# Designing a minibinder against Microthrix signal peptidase I

The target was signal peptidase I from Microthrix, or possibly one domain of it.

Target sequence: MKHHLGIGTTAVLARLGITPYRVAEDSMAPALRPDDGLLTMRLHRPRRGTIVVLEHPERPGFILVKRIVGLPGETVAIEDGQVLIDNAPLTEPWAQGHSGRNGRWDVSTSSMFVASDARELTRSDSRSFGPLPIAGTRRVIHVVHRGKTSAVPT

Starting binder: MEEEEEYATISVVFKYGGKRYRKSYVAKVSDEEKVDDNADAAFELERRLKEEGKAENPYVEISISKR

Predicted complex (target, then binder):
Amino acid sequence: MKHHLGIGTTAVLARLGITPYRVAEDSMAPALRPDDGLLTMRLHRPRRGTIVVLEHPERPGFILVKRIVGLPGETVAIEDGQVLIDNAPLTEPWAQGHSGRNGRWDVSTSSMFVASDARELTRSDSRSFGPLPIAGTRRVIHVVHRGKTSAVPT
Amino acid sequence: MEEEEEYATISVVFKYGGKRYRKSYVAKVSDEEKVDDNADAAFELERRLKEEGKAENPYVEISISKR
């Protein structure tokens, strides 16, 4: 099946450091659906709310897609399902559901706190692993929606 | 340097008011930071055009050429 991105050939994208990925699960619903295409570039400076692609810290070769919630140098806390940044509530328009058990994490200057958007579907993110390294992480710069359950806007 | 420089052109193409427009961002392929900045700018413009709904069918094209 041909893709209809209109962006460029795979060889051109690779020459520019643009790497494609395909979403395989629902941890980032509704922003990302299974079968969505992602274009990514190297992450230089984390920005809150950016979707990133990174390696699972305990399973080599397993790729995670998560959202940056806590930035280098911040303290992240969860209290009664609410995320706090440096003790102030964070408004998270991307988050779906309760963030879970209370916790507190100090984010180093070389790391970031990442979480699934579907907070109750999985805890396979910084809530379980702590902050994760910026090095080797890629940022999502474009999403091509191909999901089986796409909504029809009306 | 004996070799021709390669340039990355990242363009946003769209229609507005029935007329076709092309906004292009050009940088040497070897200038990784500028290429990254250009990609960010192009995809941000595409997203903004889609969200505002004033432009028809905005999309991004990426190509490499020599000069």

Everything said here about binding, structures and outcomes alike, came from computational prediction rather than measurement.

## The binder's strands and helix edges

Step 1 combined p.Ile62Thr and p.Ile64Leu, and ranked far lower than the starting design, the first incumbent. In the binder's third strand, Ile62 had packed against the target's Ile7 and shared a backbone hydrogen bond with it, while Ile64 lay against the target's Val12, Arg15 and Leu16. The variant had no reliable binding mode. Adding polarity at one position and reshaping the other may have spoiled this largely hydrophobic fit.

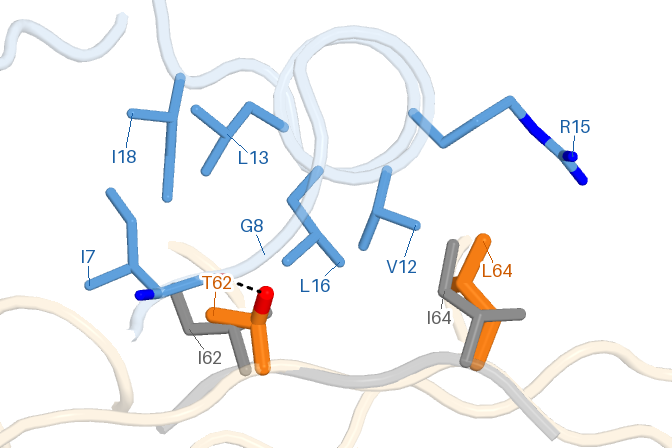
Binder edits p.Ile62Thr and p.Ile64Leu near the target's Ile7, Val12, Arg15 and Leu16, with old side chains gray, new ones orange and target residues blue. Only one of the repeated predictions is pictured each time, with dashes for its possible hydrogen bonds; the description keeps to bonds found in a majority of the models.

In step 2, p.Val29Ala with p.Glu46Lys was computed to be strongly unfavorable. The binder's loop residue Val29 had covered the target's Leu16, and Glu46, in the first helix, had only grazed the target's His142. No dependable placement emerged. Alanine offers less nonpolar surface, but the accompanying charge reversal left the cause open.

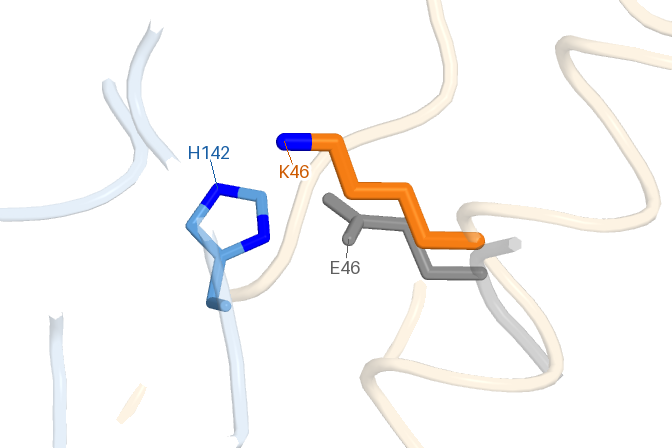
Binder edit p.Glu46Lys beside the target's His142.

Step 3, p.Asp40Glu plus p.Val60Met, came out far behind in the prediction. Asp40 on the binder's helix had formed a salt bridge with the target's Arg139, while Val60 in the third strand brushed target residues Leu5, Gly6 and Ile7. The complex became uncertain. Glutamate kept the charge, so the extra length of either side chain was a possible culprit.

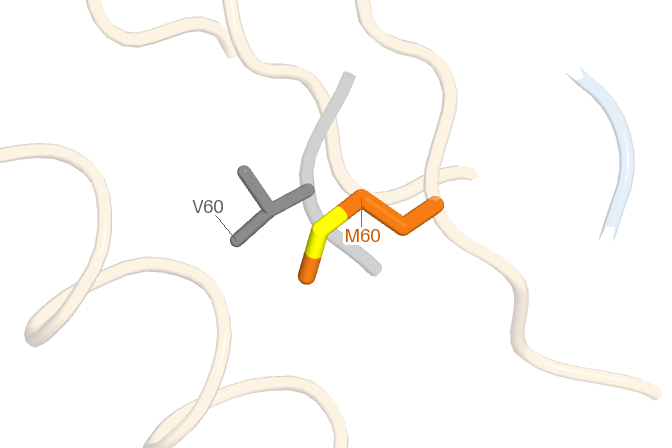
Binder edit p.Val60Met, with no target residue close enough to draw.

The predicted effect of step 4, p.Glu6Ser and p.Glu32Gly, was strongly negative. Glu6 in the binder's first strand had been salt-bridged to the target's Arg15, and helical Glu32 had skimmed the target's Arg42. The variant could not be placed with confidence. It had shed two acids facing arginines, and glycine may also have loosened the helix.

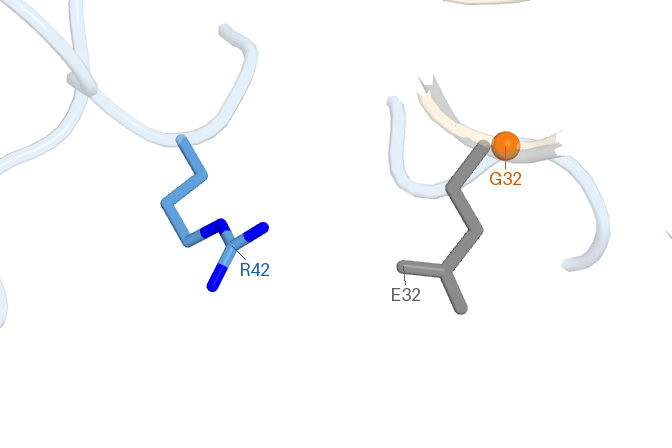
Binder edit p.Glu32Gly near the target's Arg42, with the variant laid onto the incumbent's pose.

## The helix face and its neighbors

Step 5 introduced p.Ala39Thr and p.Val60Leu, and ranked lower. The binder's Thr39 rested on the target's Met41 as alanine had, while Leu60 only brushed the target's Ile7. The larger side chains thus found no new partners. Threonine's β-branch suits a helix poorly, which may have contributed.

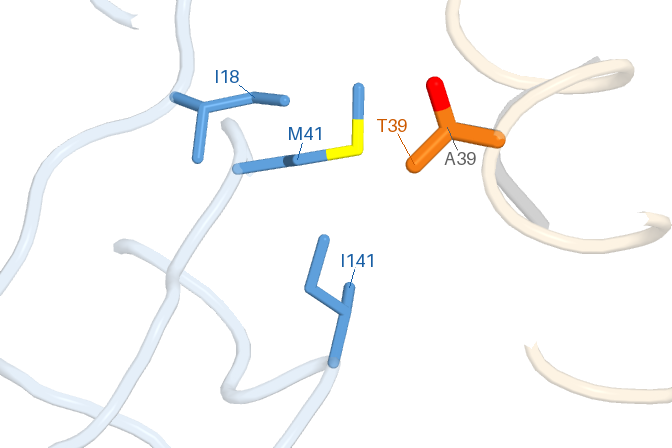
Binder edit p.Ala39Thr among the target's Ile18, Met41 and Ile141.

With p.Phe43Leu and p.Glu46Tyr, step 6 fell far behind in the prediction. Phe43, on the binder's helix, had bridged the target's Ile7, Ile141 and His142, whereas Glu46 had hardly reached that histidine. No credible complex remained. Leucine perhaps could not span what the broad ring had covered, though the edits were not separated.

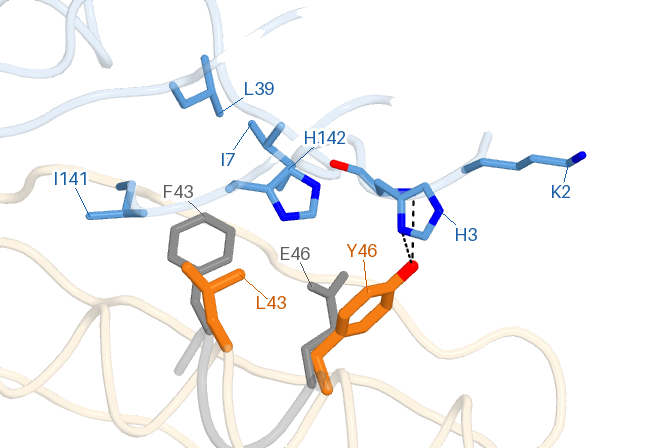
Binder edits p.Phe43Leu and p.Glu46Tyr near the target's Ile7, Leu39, Ile141 and His142.

Step 7 paired p.Asp40Leu with p.Glu46Lys and was computed to be unfavorable. The binder's Leu40 leaned on the target's Arg139 in place of the salt bridge, and Lys46 both packed against and hydrogen-bonded to the target's His142. Binder Glu33 gained a salt bridge to target Arg45, and binder Asp36 packed against target His44. These gains apparently did not repay leaving Arg139 without Asp40's charge.

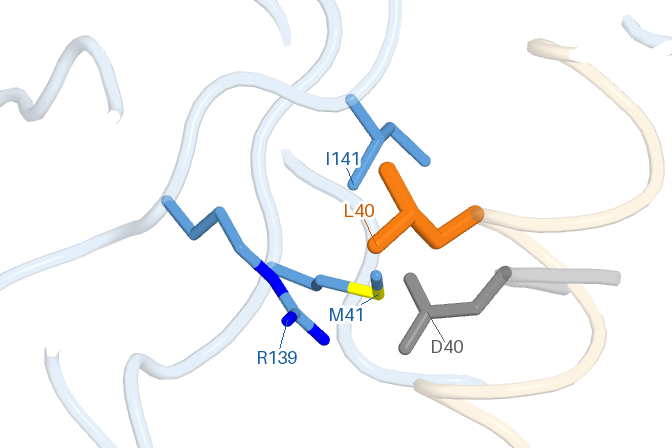
Binder edit p.Asp40Leu with the target's Met41, Arg139 and Ile141.

Step 8, p.Phe43Trp and p.Val60Trp, ranked below the incumbent. The binder shifted: its Trp43 kept the target's Ile141 and His142 but traded Ile7 for Leu39, and its Trp60 met the target's Leu5. Binder Ile62 reached target Leu13 and Leu16, while binder Asp36 exchanged its hydrogen bond to target His44 for a salt bridge to Arg139. The bulky rings seemed to be accommodated only by rearranging the interface.

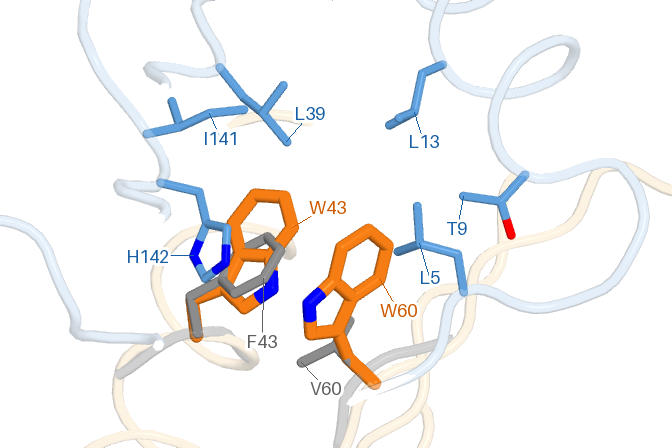
Binder edits p.Phe43Trp and p.Val60Trp near the target's Leu5, Leu39, Ile141 and His142, with the old binder laid onto the new pose.

For step 9, p.Asp36Trp with p.Tyr59Thr, the predicted effect was large and negative. The binder's helical Asp36 had packed against the target's Met41 and hydrogen-bonded to its His44; Tyr59, in the third strand, had no consistent partner. The binding mode became unresolved. Tryptophan may have crowded a site suited to a small polar group, or losing tyrosine may have disturbed the binder's fold.

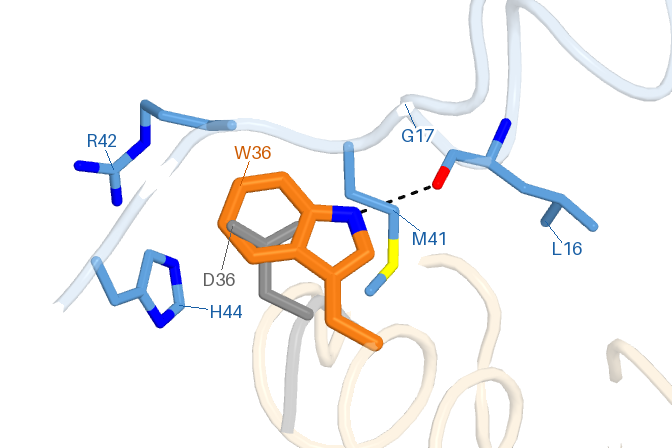
Binder edit p.Asp36Trp near the target's Met41, Arg42 and His44.

## The hydrophobic patches and their polar rim

Step 10 made p.Val29Leu and p.Val60Phe, and came out behind in the prediction. The binder's Leu29 added the target's Arg15 to its Leu16 contact, and Phe60 reached the target's His142. Binder Ile10 and Ile62 also settled on target Leu16, but binder Ile64 lost target Val12. The added contacts did not explain the lower rank.

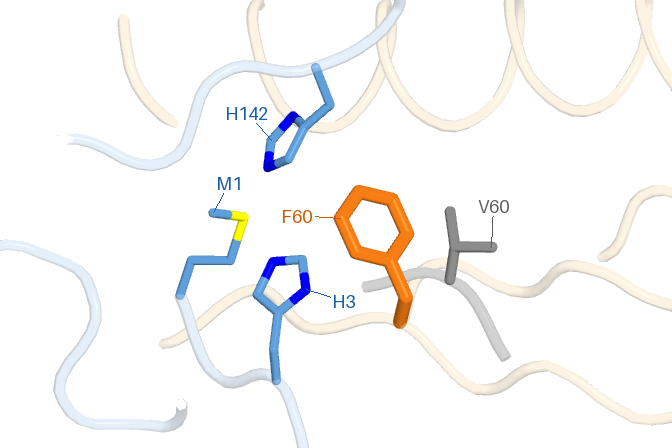
Binder edit p.Val60Phe with the target's Met1, His3 and His142.

Step 11's edits, p.Glu61Met and p.Ile62Val, were computed to be unfavorable. In the binder's third strand, Met61 packed against the target's Gly6, where glutamate had just grazed Ile7. Binder Val62 contacted the target's Val12 and Leu16, without the former packing and backbone bond to Ile7. Valine, one carbon shorter, may have filled this nonpolar surface less well.

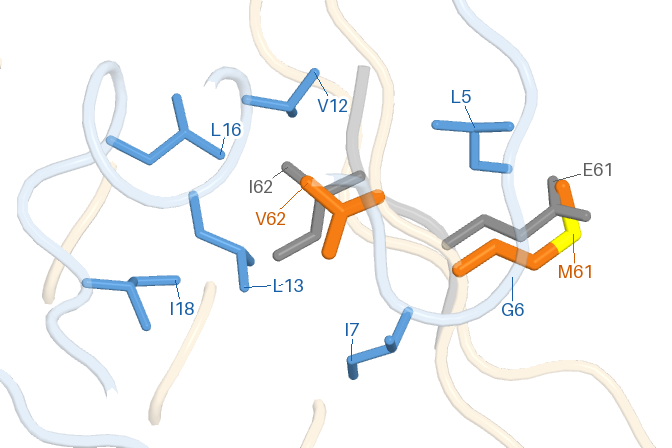
Binder edits p.Glu61Met and p.Ile62Val near the target's Gly6, Ile7, Val12 and Leu16.

Step 12, p.Ala39Arg with p.Phe43Val, ranked much lower. These binder positions, one helical turn apart, had covered the target's Met41, Ile7, Ile141 and His142, and the variant found no convincing placement. Valine removed the ring, while arginine put a long cation near the target's Arg139. Either could have been costly.

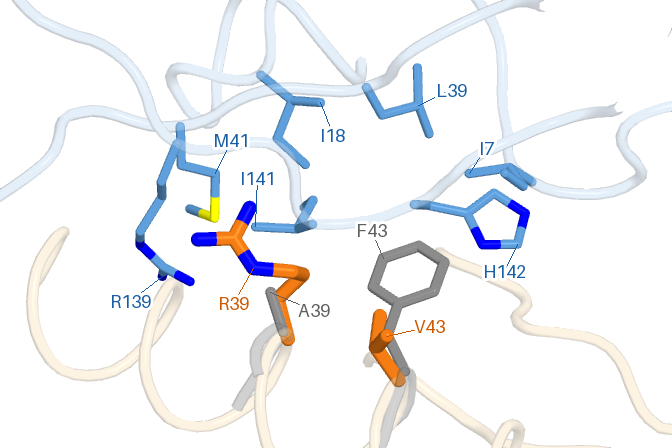
Binder edits p.Ala39Arg and p.Phe43Val near the target's Met41, Arg139, Ile141 and His142, with the variant laid onto the incumbent's pose.

In step 13, p.Phe43Leu and p.Glu61Arg had a strongly negative predicted effect. The binder lost the ring lying on the target's Ile7, Ile141 and His142, and reversed a charge at the fringe of Ile7. Its position was again uncertain. Leu43 had now fared badly alongside two different edits, strengthening the inference that the ring mattered.

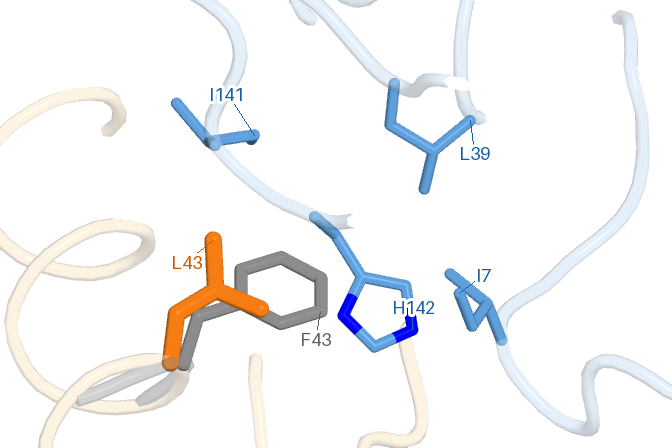
Binder edit p.Phe43Leu among the target's Ile7, Leu39, Ile141 and His142, with the variant laid onto the incumbent's pose.

Step 14 brought p.Ala8Val and p.Val35Trp, and ranked lower. The binder's first-strand Val8 and helical Trp35 both stayed on the target's Leu16, with tryptophan also reaching Met41. Binder Glu32 and Asp36 packed against target His44, and Asp36 gained a salt bridge to target Arg139. The contacts gave no clear reason for the decline, though crowding around Leu16 was plausible.

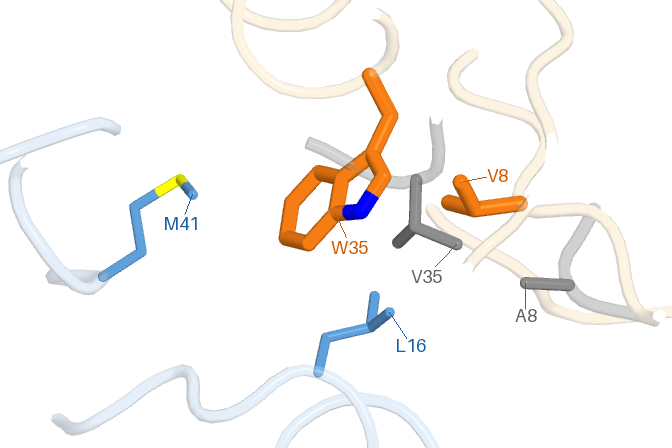
Binder edits p.Ala8Val and p.Val35Trp by the target's Leu16 and Met41.

Step 15, p.Ala8Gly with p.Asp36Ser, came out ahead in the prediction and became the incumbent, so both edits were carried forward. The binder's Gly8 retained only a glancing contact with the target's Leu16. Binder Ser36 stayed on target Met41 but hydrogen-bonded to Arg139 instead of His44, which binder Glu32 took over. Smaller side chains may have allowed a better fit and a better arrangement of polar partners, but neither edit was tested alone.

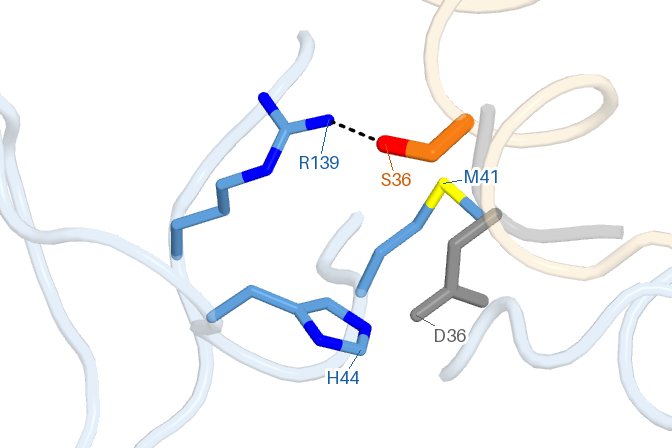
Binder edit p.Asp36Ser with the target's Met41, His44 and Arg139.

## Along the binder's first helix

Step 16 applied p.Phe43Val and p.Ile62Lys, and ranked far below the new incumbent. In that design, binder Phe43 sat on the target's Leu39, Ile141 and His142, and binder Ile62 on its Val12 and Leu16. The variant had no trustworthy binding mode. Shrinking one hydrophobic anchor and charging the other probably undermined both patches.

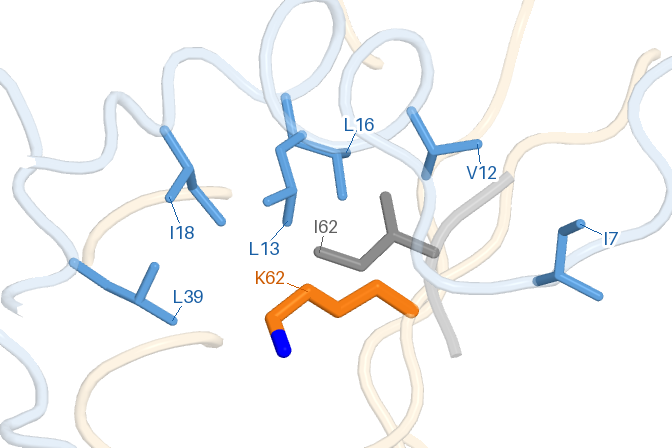
Binder edit p.Ile62Lys near the target's Val12, Leu13, Leu16 and Ile18.

Step 17, p.Gly17Lys plus p.Ala39Pro, was computed to be highly unfavorable. The binder's loop residue Gly17 had made no lasting target contact, and Ala39 had only lightly touched the target's Met41 and Ile141. No clear complex formed, possibly because the binder itself suffered: proline interrupts helical hydrogen bonding, and loop glycines often take conformations that other residues resist.

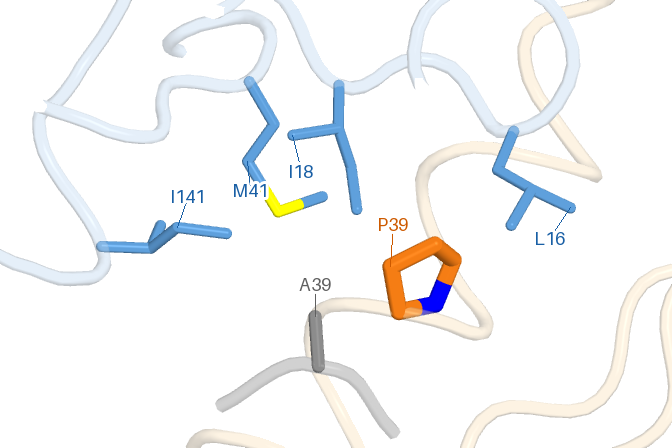
Binder edit p.Ala39Pro near the target's Met41 and Ile141.

The pair in step 18, p.Glu6Asp and p.Phe43Glu, came out far behind in the prediction. Aspartate shortened the binder side chain that had reached the target's Arg15, and glutamate replaced the ring against the target's Leu39, Ile141 and His142. The placement became unreliable. A carboxylate on that largely nonpolar patch was the likelier problem.

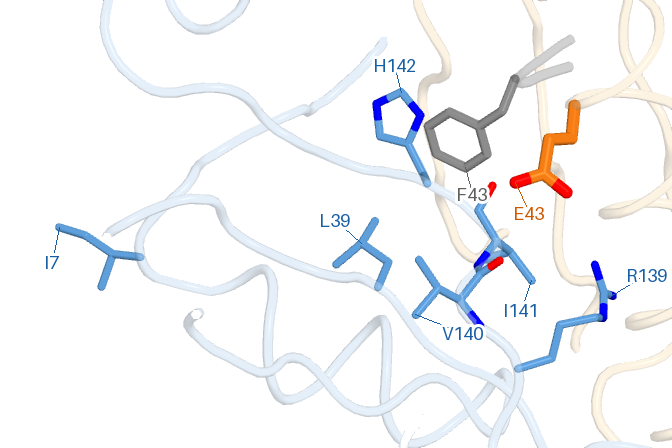
Binder edit p.Phe43Glu near the target's Leu39, Ile141 and His142.

Step 19, p.Ser30Lys with p.Glu46Tyr, ranked higher and became the incumbent. The binder's loop position 30 had no stable target contact before or after, but Tyr46 packed against the target's His142, which glutamate had merely skimmed. The binder shifted, and its Arg47 gained packing and a hydrogen bond with the same histidine. Aromatic contact was a plausible benefit, although Lys30 may have helped indirectly. Tyr46 had also appeared in step 6, suggesting that it could not substitute for Phe43.

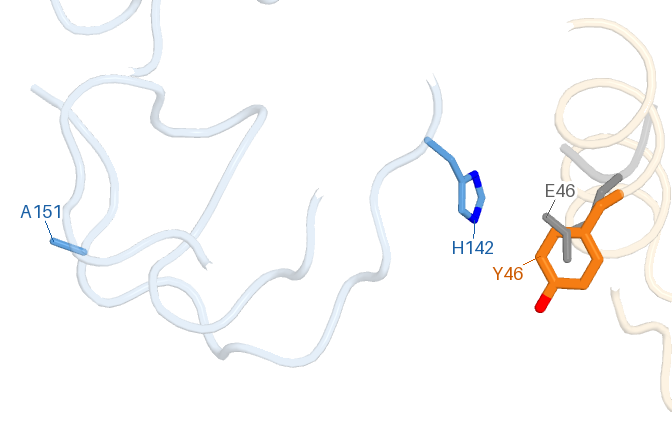
Binder edit p.Glu46Tyr with the target's His142 and Ala151.

## The overall interface

The best design was that of step 19, carrying p.Ala8Gly, p.Ser30Lys, p.Asp36Ser and p.Glu46Tyr. It ranked far higher than the start, and its interface was predicted with confidence.

Final binder: MEEEEEYGTISVVFKYGGKRYRKSYVAKVKDEEKVSDNADAAFELYRRLKEEGKAENPYVEISISKR

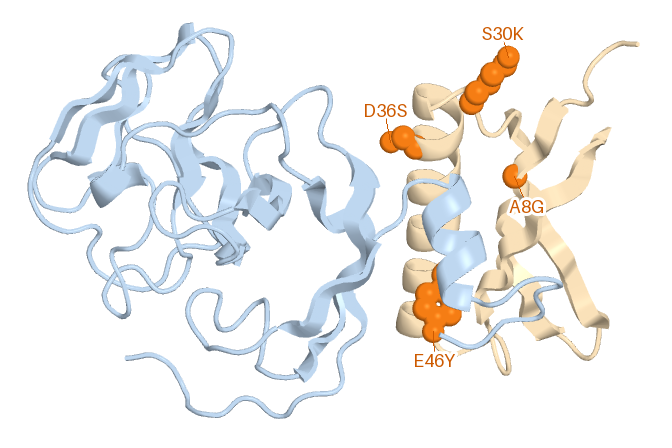
The whole final complex, with the target pale blue, the binder pale orange and side chains that differ from the start as orange spheres.

Because edits always came in pairs, preferences at single positions remained inferences. The predictions favored two hydrophobic anchors. One was binder Phe43 on the target's Leu39, Ile141 and His142, supported by Tyr46 and Arg47 at the histidine, with Arg47 also hydrogen-bonding to the Ile141 backbone. The other was the branched aliphatic group of binder Ile10, Val35, Ile62 and Ile64, gathered on the target's Leu16 and reaching Val12 and Arg15. At the edge, binder Tyr59 rested on target Lys2.

Around these anchors, the predictions favored acids facing the target's arginines: binder Glu6 with Arg15, Asp40 with Arg139, and Glu32 with Arg42, the last also hydrogen-bonding to His44. They also favored small residues at binder positions 8, 36 and 39, with Ser36 lying on the target's Met41 and bonding to its Arg139.

The changes to avoid, on this computed evidence, were removing the ring at binder position 43, putting polarity or charge at 62, dropping the rim's salt bridges, and enlarging residues 8, 35, 39 or 60. Extra bulk often added contacts in the models while the design still ranked lower.